# Side-chain changes in a minibinder against a Persicobacter DUF6686 family protein

The target was a DUF6686 family protein from Persicobacter.

Target sequence: MCQHRSLYKSDGLHIGQCRQCNKISIQYLNLMFNFSKSAYFQFTEELSALNFKDHAYRLQDQQARIVLRTADQNFSYHLTETELHDLQQACQQAKLLVEAQTLIASA

Starting binder sequence: DIFRFKGRLKKGYYVLMAYDHDPDDDDNTLDIEIYNPDDKLVVDKYWDKDDFTEEEIEAYMKMEYLNKILN

Predicted starting complex, target first:
Amino acid sequence: MCQHRSLYKSDGLHIGQCRQCNKISIQYLNLMFNFSKSAYFQFTEELSALNFKDHAYRLQDQQARIVLRTADQNFSYHLTETELHDLQQACQQAKLLVEAQTLIASA
Amino acid sequence: DIFRFKGRLKKGYYVLMAYDHDPDDDDNTLDIEIYNPDDKLVVDKYWDKDDFTEEEIEAYMKMEYLNKILN
């Protein structure tokens, strides 16, 4: 049975870590993604490197969005600038908590 | 009893922890603050028994105690 510690929680975005296997889960807009610790760090680094101005596009409603691909090619998120920023910040905060937990556990 | 300690993270970030330990009660808590290299608070988190094991933090505190004795 996997008991999760909370790393980040907001409306529509939860990030947790399994206390037994150390894998990271992201629940974002009703989808859950699971990562090994190393895959999570790589994902967060890639996410932090995204530049909204360089990759955003506009729909007919005129609100600019960026495509964030998932592991399943049939699903992608189309995020506003605020949504991307919030996701970037949440994933970075959770990454820092994973690093802090690793420091404690390495004793 | 409250134990405070500091740890270094990658890229100049650092963590300050406050572990509130009651030896007569299994209700222990951990306050976690993480700062960036410019000394700005970027994470402020509270963990209780549902979020960590006492074995994790007690092992770390034992190593910190031993490091102080050996210095």
């Amino acid at each position: 049975m996997c008991q999760h510690r909370s790393l980040y929680k907001s409306d529509g975005l939860h990030i947790g870590q399994c206390r037994q296997c150390n894998k990271i889960s992201i629940q974002y807009l009703n989808l859950m993604f699971n990562f090994s610790k190393s895959a999570y760090f790589q994902f967060t680094e890639e996410l932090s490197a995204l530049n909204f101005k360089d990759h955003a596009y506009r729909l007919q409603d005129q609100q600019a969005r960026i495509v964030l691909r998932t592991a399943d090619q049939n699903f992608s998120y189309h995020l506003t600038e605020t949504e991307l920023h919030d996701l970037q910040q949440a994933c970075q905060q959770a990454k820092l908590l994973v690093e802090a937990q690793t420091l404690i556990a390495s004793a | 009893d409250i134990f405070r300690f500091k740890g270094r993270l990658k890229k100049g970030y650092y963590v300050l922890m406050a572990y509130d330990h009651d030896p007569d009660d299994d209700d222990n808590t951990l306050d976690i603050e993480i700062y960036n290299p410019d000394d700005k608070l970027v994470v402020d988190k509270y963990w209780d028994k549902d979020d960590f094991t006492e074995e994790e933090i007690e092992a770390y505190m034992k190593m910190e105690y031993l490091n102080k004795i050996l210095n």

All structures and changes in binding described here were computed, and none was measured.

## Trial 1: Y13E/E56K

The Y13E/E56K variant was predicted to bind far worse than the starting design, which was the first incumbent and remained so. Binder Tyr13, on strand 2, had rested against target Leu96. Binder Glu56, on helix 1, had formed a salt bridge with target Arg5 and a hydrogen bond with Gln101. The variant could not be placed reliably. A carboxylate beside leucine and a lysine facing arginine were both plausible causes.

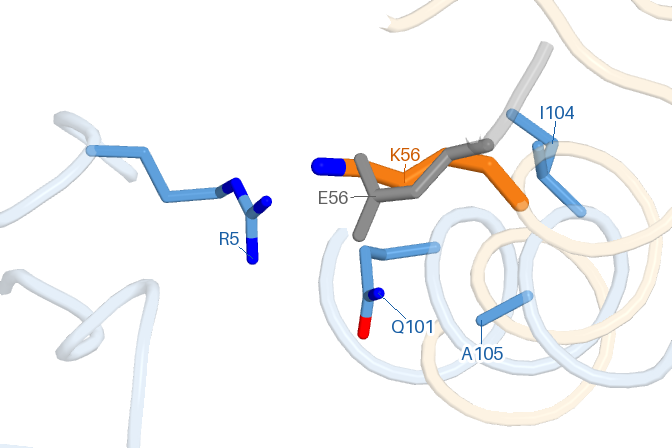
E56K overlaid on the earlier pose, with the old side chain gray, the new one orange, and target Arg5, Gln101, Ile104 and Ala105 blue. The close-ups each come from a single predicted structure, whose polar contacts are dashed; some don't hold up in repeat predictions, and the text doesn't count them.

## Trial 2: I57M

Relative to the incumbent, I57M was predicted to bind worse. Binder Ile57, on helix 1, had touched target Ile104, whereas methionine kept no consistent target contact, perhaps because it is unbranched and more flexible. New contacts from binder Leu9, Val15 and Trp47 to target Leu103, Ala100 and Leu7, respectively, did not compensate. Nor did separating the like charges of binder Lys11 and target Lys95.

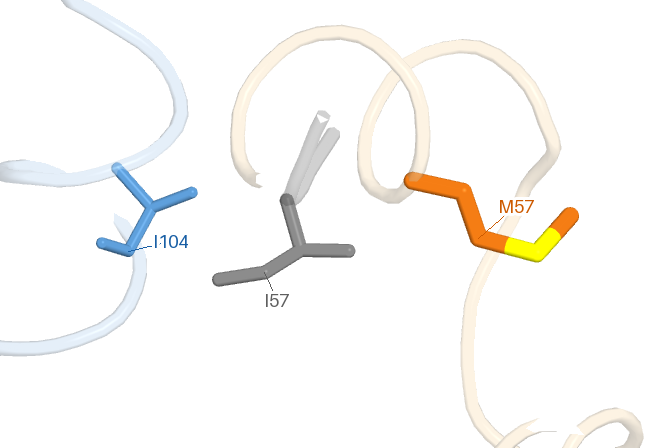
I57M beside target Ile104.

## Trial 3: E56Y/M63F

All told, the E56Y/M63F variant was expected to bind much more weakly, and its position on the target was uncertain. Tyrosine could not reproduce the salt bridge from binder Glu56 to target Arg5. Further along helix 1, a rigid ring replaced the pliable Met63 that had met target Ala107. Either change could have been responsible.

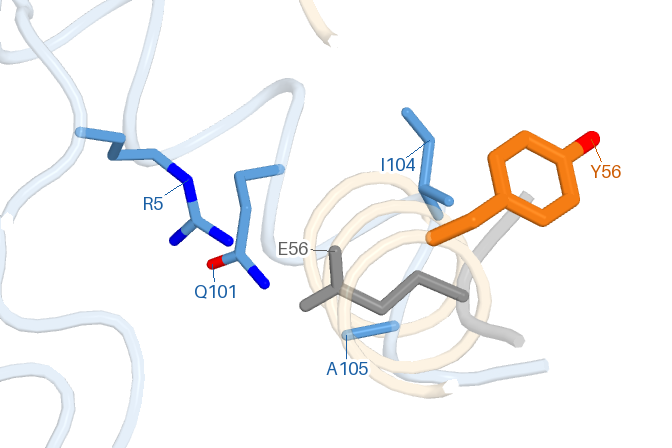
E56Y overlaid on the earlier pose, near target Arg5, Gln101, Ile104 and Ala105.

## Trial 4: L9I/V43T

The outcome of L9I/V43T was a large predicted loss of binding. On binder strand 1, Ile9 kept the leucine's contact with target Glu99 and added Leu103. On strand 4, Val43 had lain against target Gln93, Leu96 and Leu97, but threonine retained only Leu97. Its hydroxyl may have suited this largely nonpolar patch poorly, although V43T was not tried alone. Contacts gained elsewhere did not offset the loss.

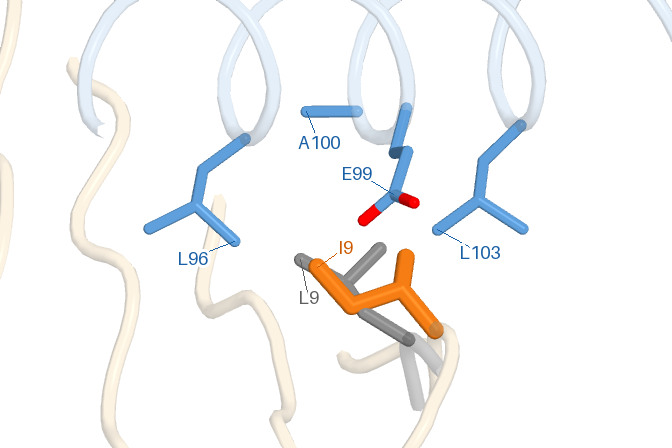
L9I among target Leu96, Glu99, Ala100 and Leu103.

## Trial 5: K10P

Introduced into the incumbent, K10P produced a large loss in computed binding and left no dependable pose. Binder Lys10, on strand 1, had only grazed target Glu99, so there was little direct contact to lose. Proline lacks an amide hydrogen and restricts the backbone, which suggested that the strand itself was disturbed.

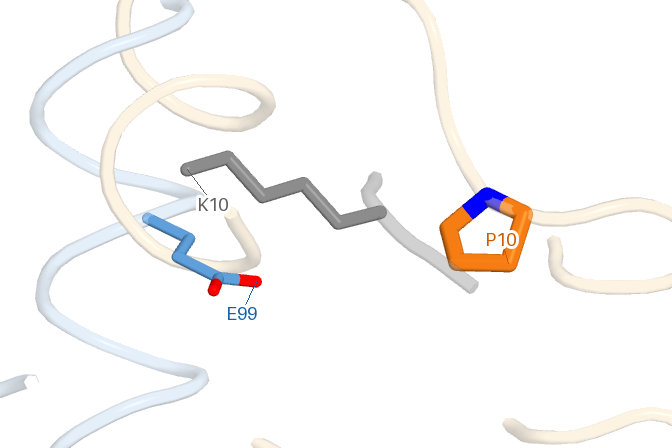
K10P overlaid on the earlier pose, beside target Glu99.

## Trial 6: T29E

The T29E variant was predicted to bind the target far worse. Neither threonine nor glutamate at this position on binder strand 3 made lasting contact with the target. The only difference at the interface was that binder Lys11 no longer lay close to target Lys95, so the contacts did not explain the result.

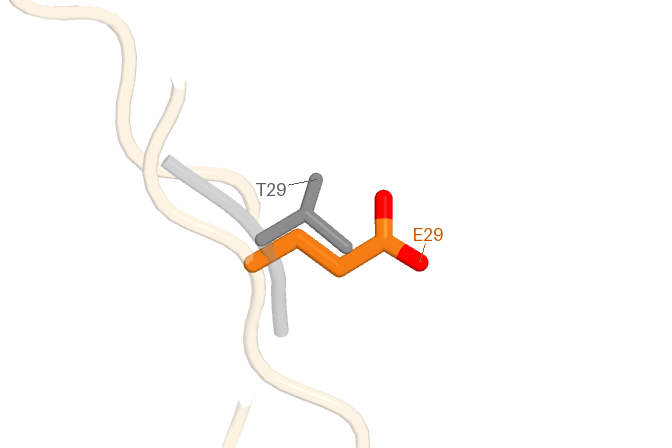
T29E, with no target residue near enough to be drawn.

## Trial 7: F52M

Relative to the incumbent, F52M was expected to bind far worse. Binder Phe52, in the loop before helix 1, had only brushed target Arg5 and Arg19, yet the methionine variant could not be positioned with confidence. The aromatic ring may have helped hold the loop in shape.

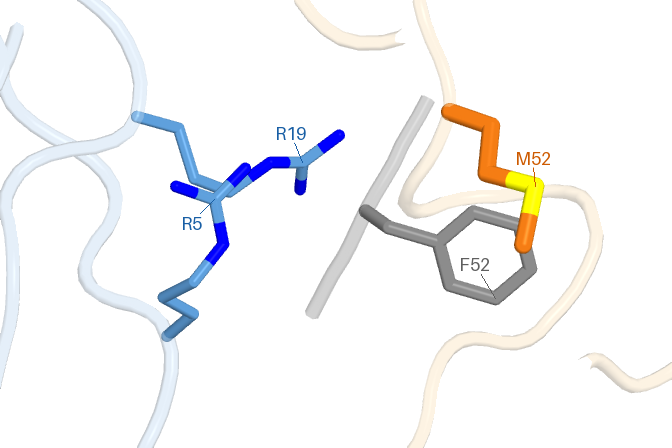
F52M overlaid on the earlier pose, near target Arg5 and Arg19.

## Trial 8: H21Y/K45H

Overall, the H21Y/K45H variant was predicted to bind more strongly, and it became the incumbent. Binder position 21, on strand 2, had no stable target contact with either residue. On strand 4, Lys45 had hydrogen-bonded to target Ser6 and touched Leu7 and Leu97. His45 kept both leucine contacts and bonded to the Ser6 backbone, while binder Leu9 gained contact with target Leu103. A compact, mostly neutral ring may have suited the leucines better than a charged chain, but neither change could be credited alone.

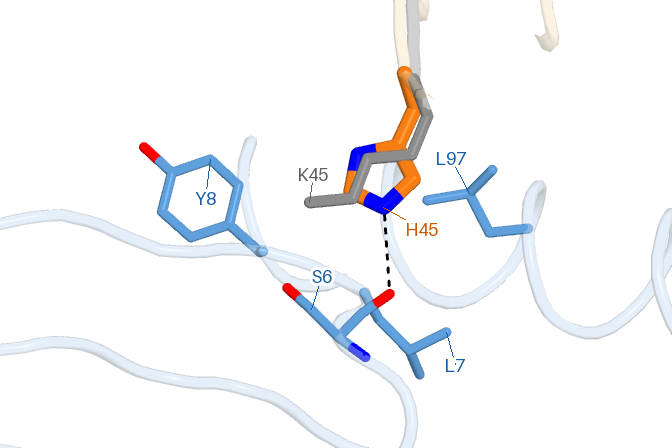
K45H among target Ser6, Leu7, Tyr8 and Leu97.

## Trial 9: K49V/D50S

The outcome of K49V/D50S was a steep drop in predicted binding, with no reliable placement of the binder. In the binder loop after strand 4, Lys49 had lightly touched target Arg19, and Asp50 had bonded to it through the backbone. Serine could in principle make the same bond, so an altered loop shape or the loss of negative charge near the arginine seemed possible explanations.

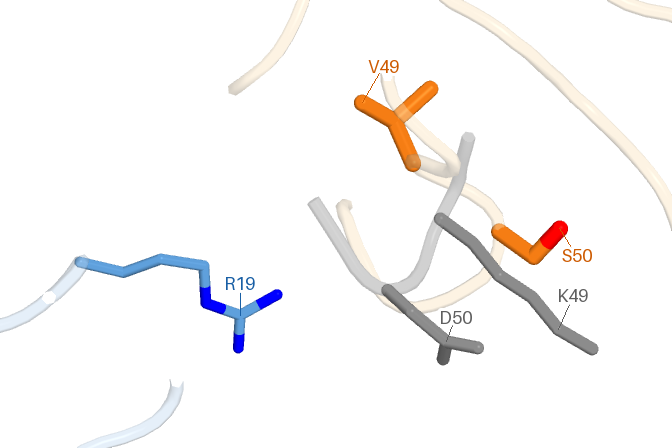
K49V/D50S overlaid on the earlier pose, beside target Arg19.

## Trial 10: W47Y

Introduced into the incumbent, W47Y produced a large loss in modelled binding. Binder Trp47, on strand 4, had spanned target Arg5, Leu97 and Gln101 and hydrogen-bonded to the Ser6 backbone. Tyrosine kept the Arg5 contact and the bond but no longer reached Leu97 or Gln101. Hydrogen bonds from binder Asp51 to target Ser6 and from binder Glu56 to target Gln101 also disappeared. The larger indole apparently supported these neighboring interactions.

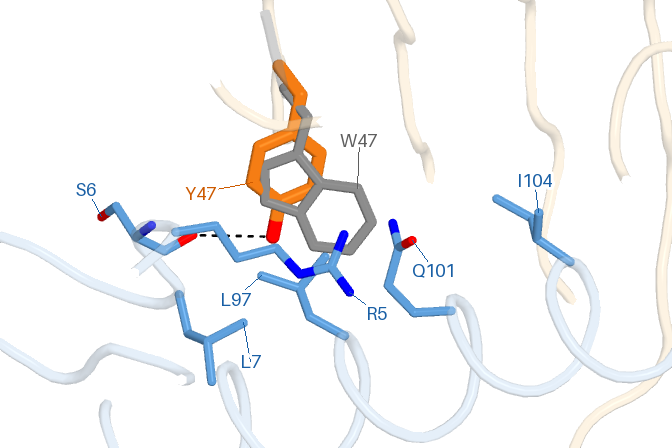
W47Y among target Arg5, Ser6, Leu7, Leu97, Gln101 and Ile104.

## Trial 11: W47F

The W47F variant was predicted to bind the target far worse and yielded no trustworthy pose. Phenylalanine is smaller than tryptophan and has no side-chain donor to offer the backbone of target Ser6. Because tyrosine had kept that bond and still fared poorly, binder position 47 appeared to need the breadth of the indole, perhaps along with its donor.

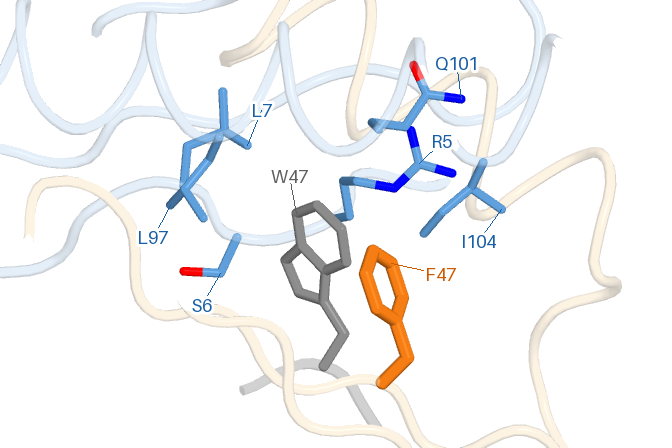
W47F overlaid on the earlier pose, among target Arg5, Ser6, Leu7, Leu97, Gln101 and Ile104.

## Trial 12: D51E

Relative to the incumbent, D51E was predicted to bind better, and it was carried forward with H21Y/K45H. Like the aspartate, Glu51 in the binder loop lay against target Arg5, bonded to it through the backbone, and hydrogen-bonded to the Ser6 backbone. These unchanged contacts did not explain the gain. The extra methylene may have let the carboxylate reach its partner with less strain.

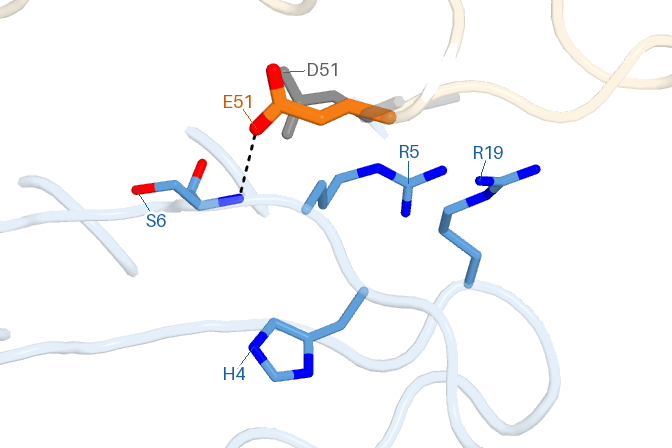
D51E near target His4, Arg5, Ser6 and Arg19.

## Trial 13: I32V/E56R

All told, the I32V/E56R variant was expected to bind much more weakly, and its pose was unresolved. Valine shortened binder Ile32, which had reached target Leu97 from strand 3. Arginine at binder position 56 put a positive charge where glutamate had paired with target Arg5. Lysine, tyrosine and arginine there had all accompanied large losses, consistent with a need for the acid, though each came with a second change.

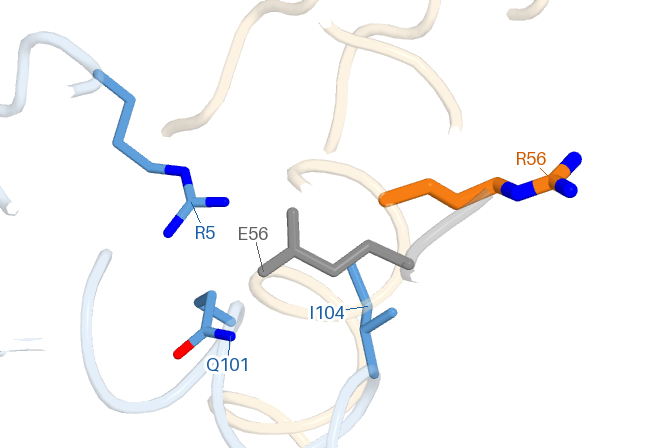
E56R overlaid on the earlier pose, near target Arg5, Gln101 and Ile104.

## Trial 14: D50E/E51R

The outcome of D50E/E51R was a large predicted loss of binding, and the binder shifted on the target. Binder Glu50 lacked the backbone bond that Asp50 had made to target Arg19 and only skimmed Arg5 and Arg19. Binder Arg51 kept none of the glutamate's contacts with target Arg5 and Ser6. Repulsion between the arginines was a plausible contributor.

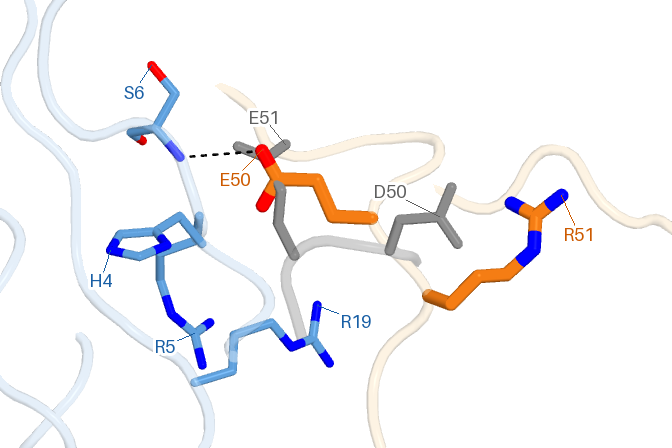
D50E/E51R near target His4, Arg5, Ser6 and Arg19, with the earlier binder overlaid on the new pose.

## Trial 15: E51W/F52Y

Introduced into the incumbent, E51W/F52Y produced a large loss in predicted binding and left the binder's placement unclear. Tryptophan put a bulky, neutral ring where binder Glu51 had engaged target Arg5 and Ser6. Tyrosine added a hydroxyl to binder Phe52, which in the incumbent bonded to target Arg19 through the backbone. Either could have unsettled the loop.

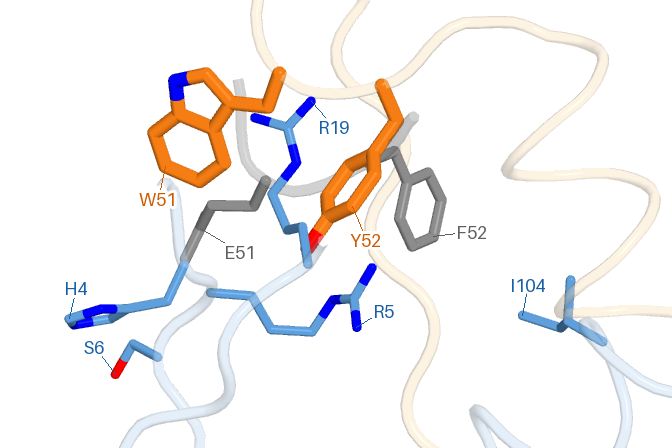
E51W/F52Y overlaid on the earlier pose, near target His4, Arg5, Ser6, Arg19 and Ile104.

## Trial 16: A59L

The A59L variant was predicted to bind the target worse. In the incumbent, binder Ala59 on helix 1 sat against target Ile104, whereas leucine met Ala105 instead. The larger side chain probably did not fit the space beside Ile104.

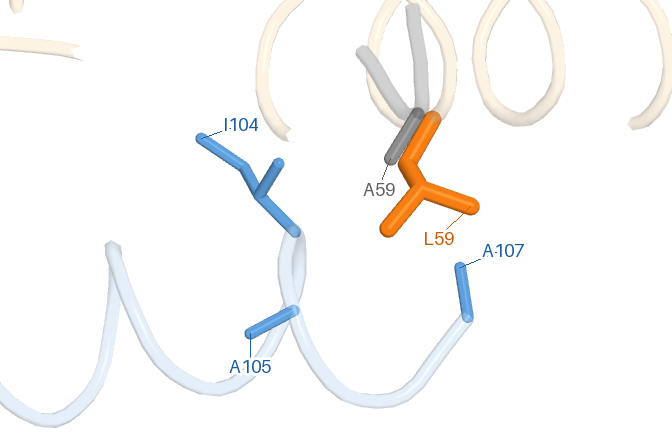
A59L beside target Ile104, Ala105 and Ala107.

## Trial 17: E51H/F52Y

Relative to the incumbent, E51H/F52Y was expected to bind far worse, with no credible pose. Histidine is smaller than tryptophan but likewise removed the binder's negative charge beside target Arg5. This fitted a preference for an acid at position 51, although F52Y was present in both variants and could itself have caused the losses.

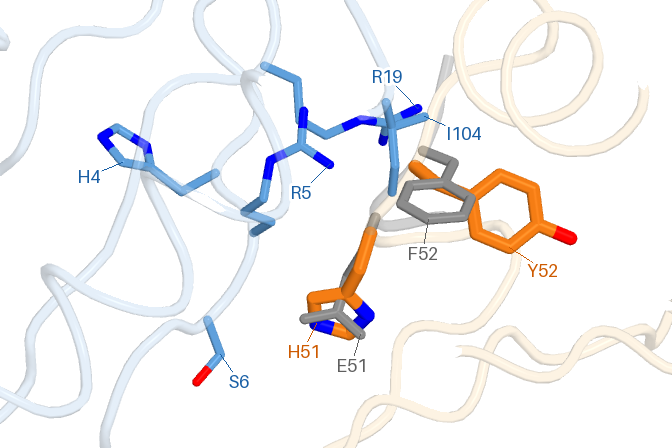
E51H/F52Y overlaid on the earlier pose, near target His4, Arg5, Ser6, Arg19 and Ile104.

## Trial 18: K10L

Overall, the K10L variant was predicted to bind more strongly, and it became the incumbent. Binder Lys10 had made only glancing contact with target Glu99, despite their opposite charges. Leu10 settled against Glu99 and formed a backbone hydrogen bond with it. Leucine may have covered the nonpolar part of the glutamate while, unlike proline, preserving a backbone suited to that bond.

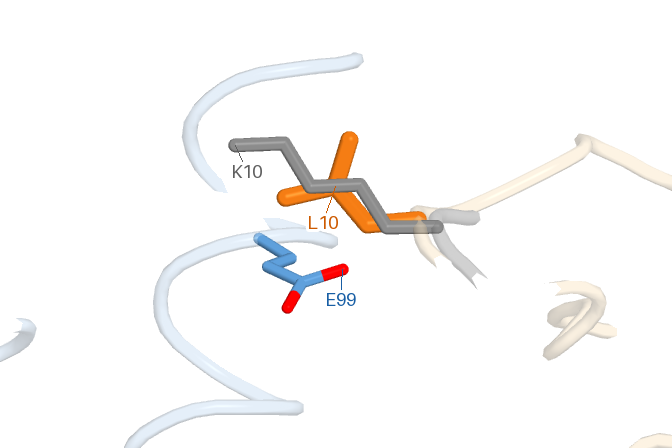
K10L beside target Glu99.

## The final design and what the target favored

The best design carried K10L/H21Y/K45H/D51E. It had a confidently modelled interface and was predicted to bind far better than the starting design.

Final binder sequence: DIFRFKGRLLKGYYVLMAYDYDPDDDDNTLDIEIYNPDDKLVVDHYWDKDEFTEEEIEAYMKMEYLNKILN

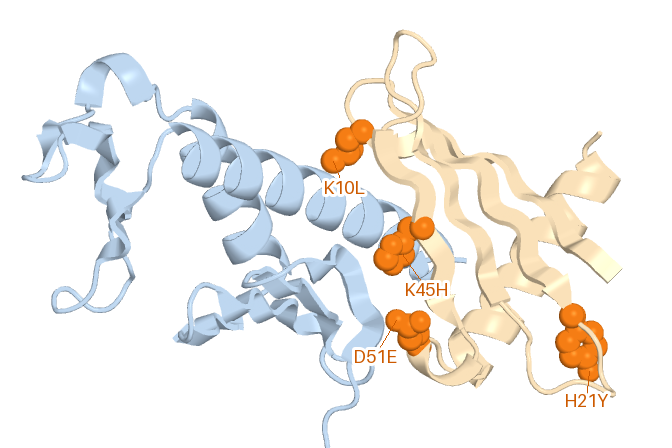
The final complex, with the target pale blue, the binder pale orange, and side chains that differ from the start as orange spheres.

The predictions favored largely nonpolar coverage of the target helix. Binder Tyr13, Ile32, Ile34 and Val43 covered target Leu96 and Leu97, and Leu9 and Leu10 met Glu99. Binder Met17, Ala59, Tyr60 and Met63 gathered around target Ile104, where the small Ala59 was preferred to leucine.

At the target's N-terminal strand, the predictions favored tryptophan at binder position 47, linking Arg5 and Ser6 to the helix, with histidine at 45 as part of a paired change. Acidic side chains at binder positions 51 and 56 suited target Arg5, and glutamate was preferred to aspartate at 51. Binder Asp50, Phe52 and Thr53 held the loop against target Arg19.

The predictions argued against smaller rings at binder position 47, proline at 10, methionine at 52 or 57 and, for unclear reasons, glutamate at 29. On the weaker evidence of paired changes, they also disfavored polar groups against target Leu96 and Leu97, and positive or aromatic replacements for the acids facing Arg5.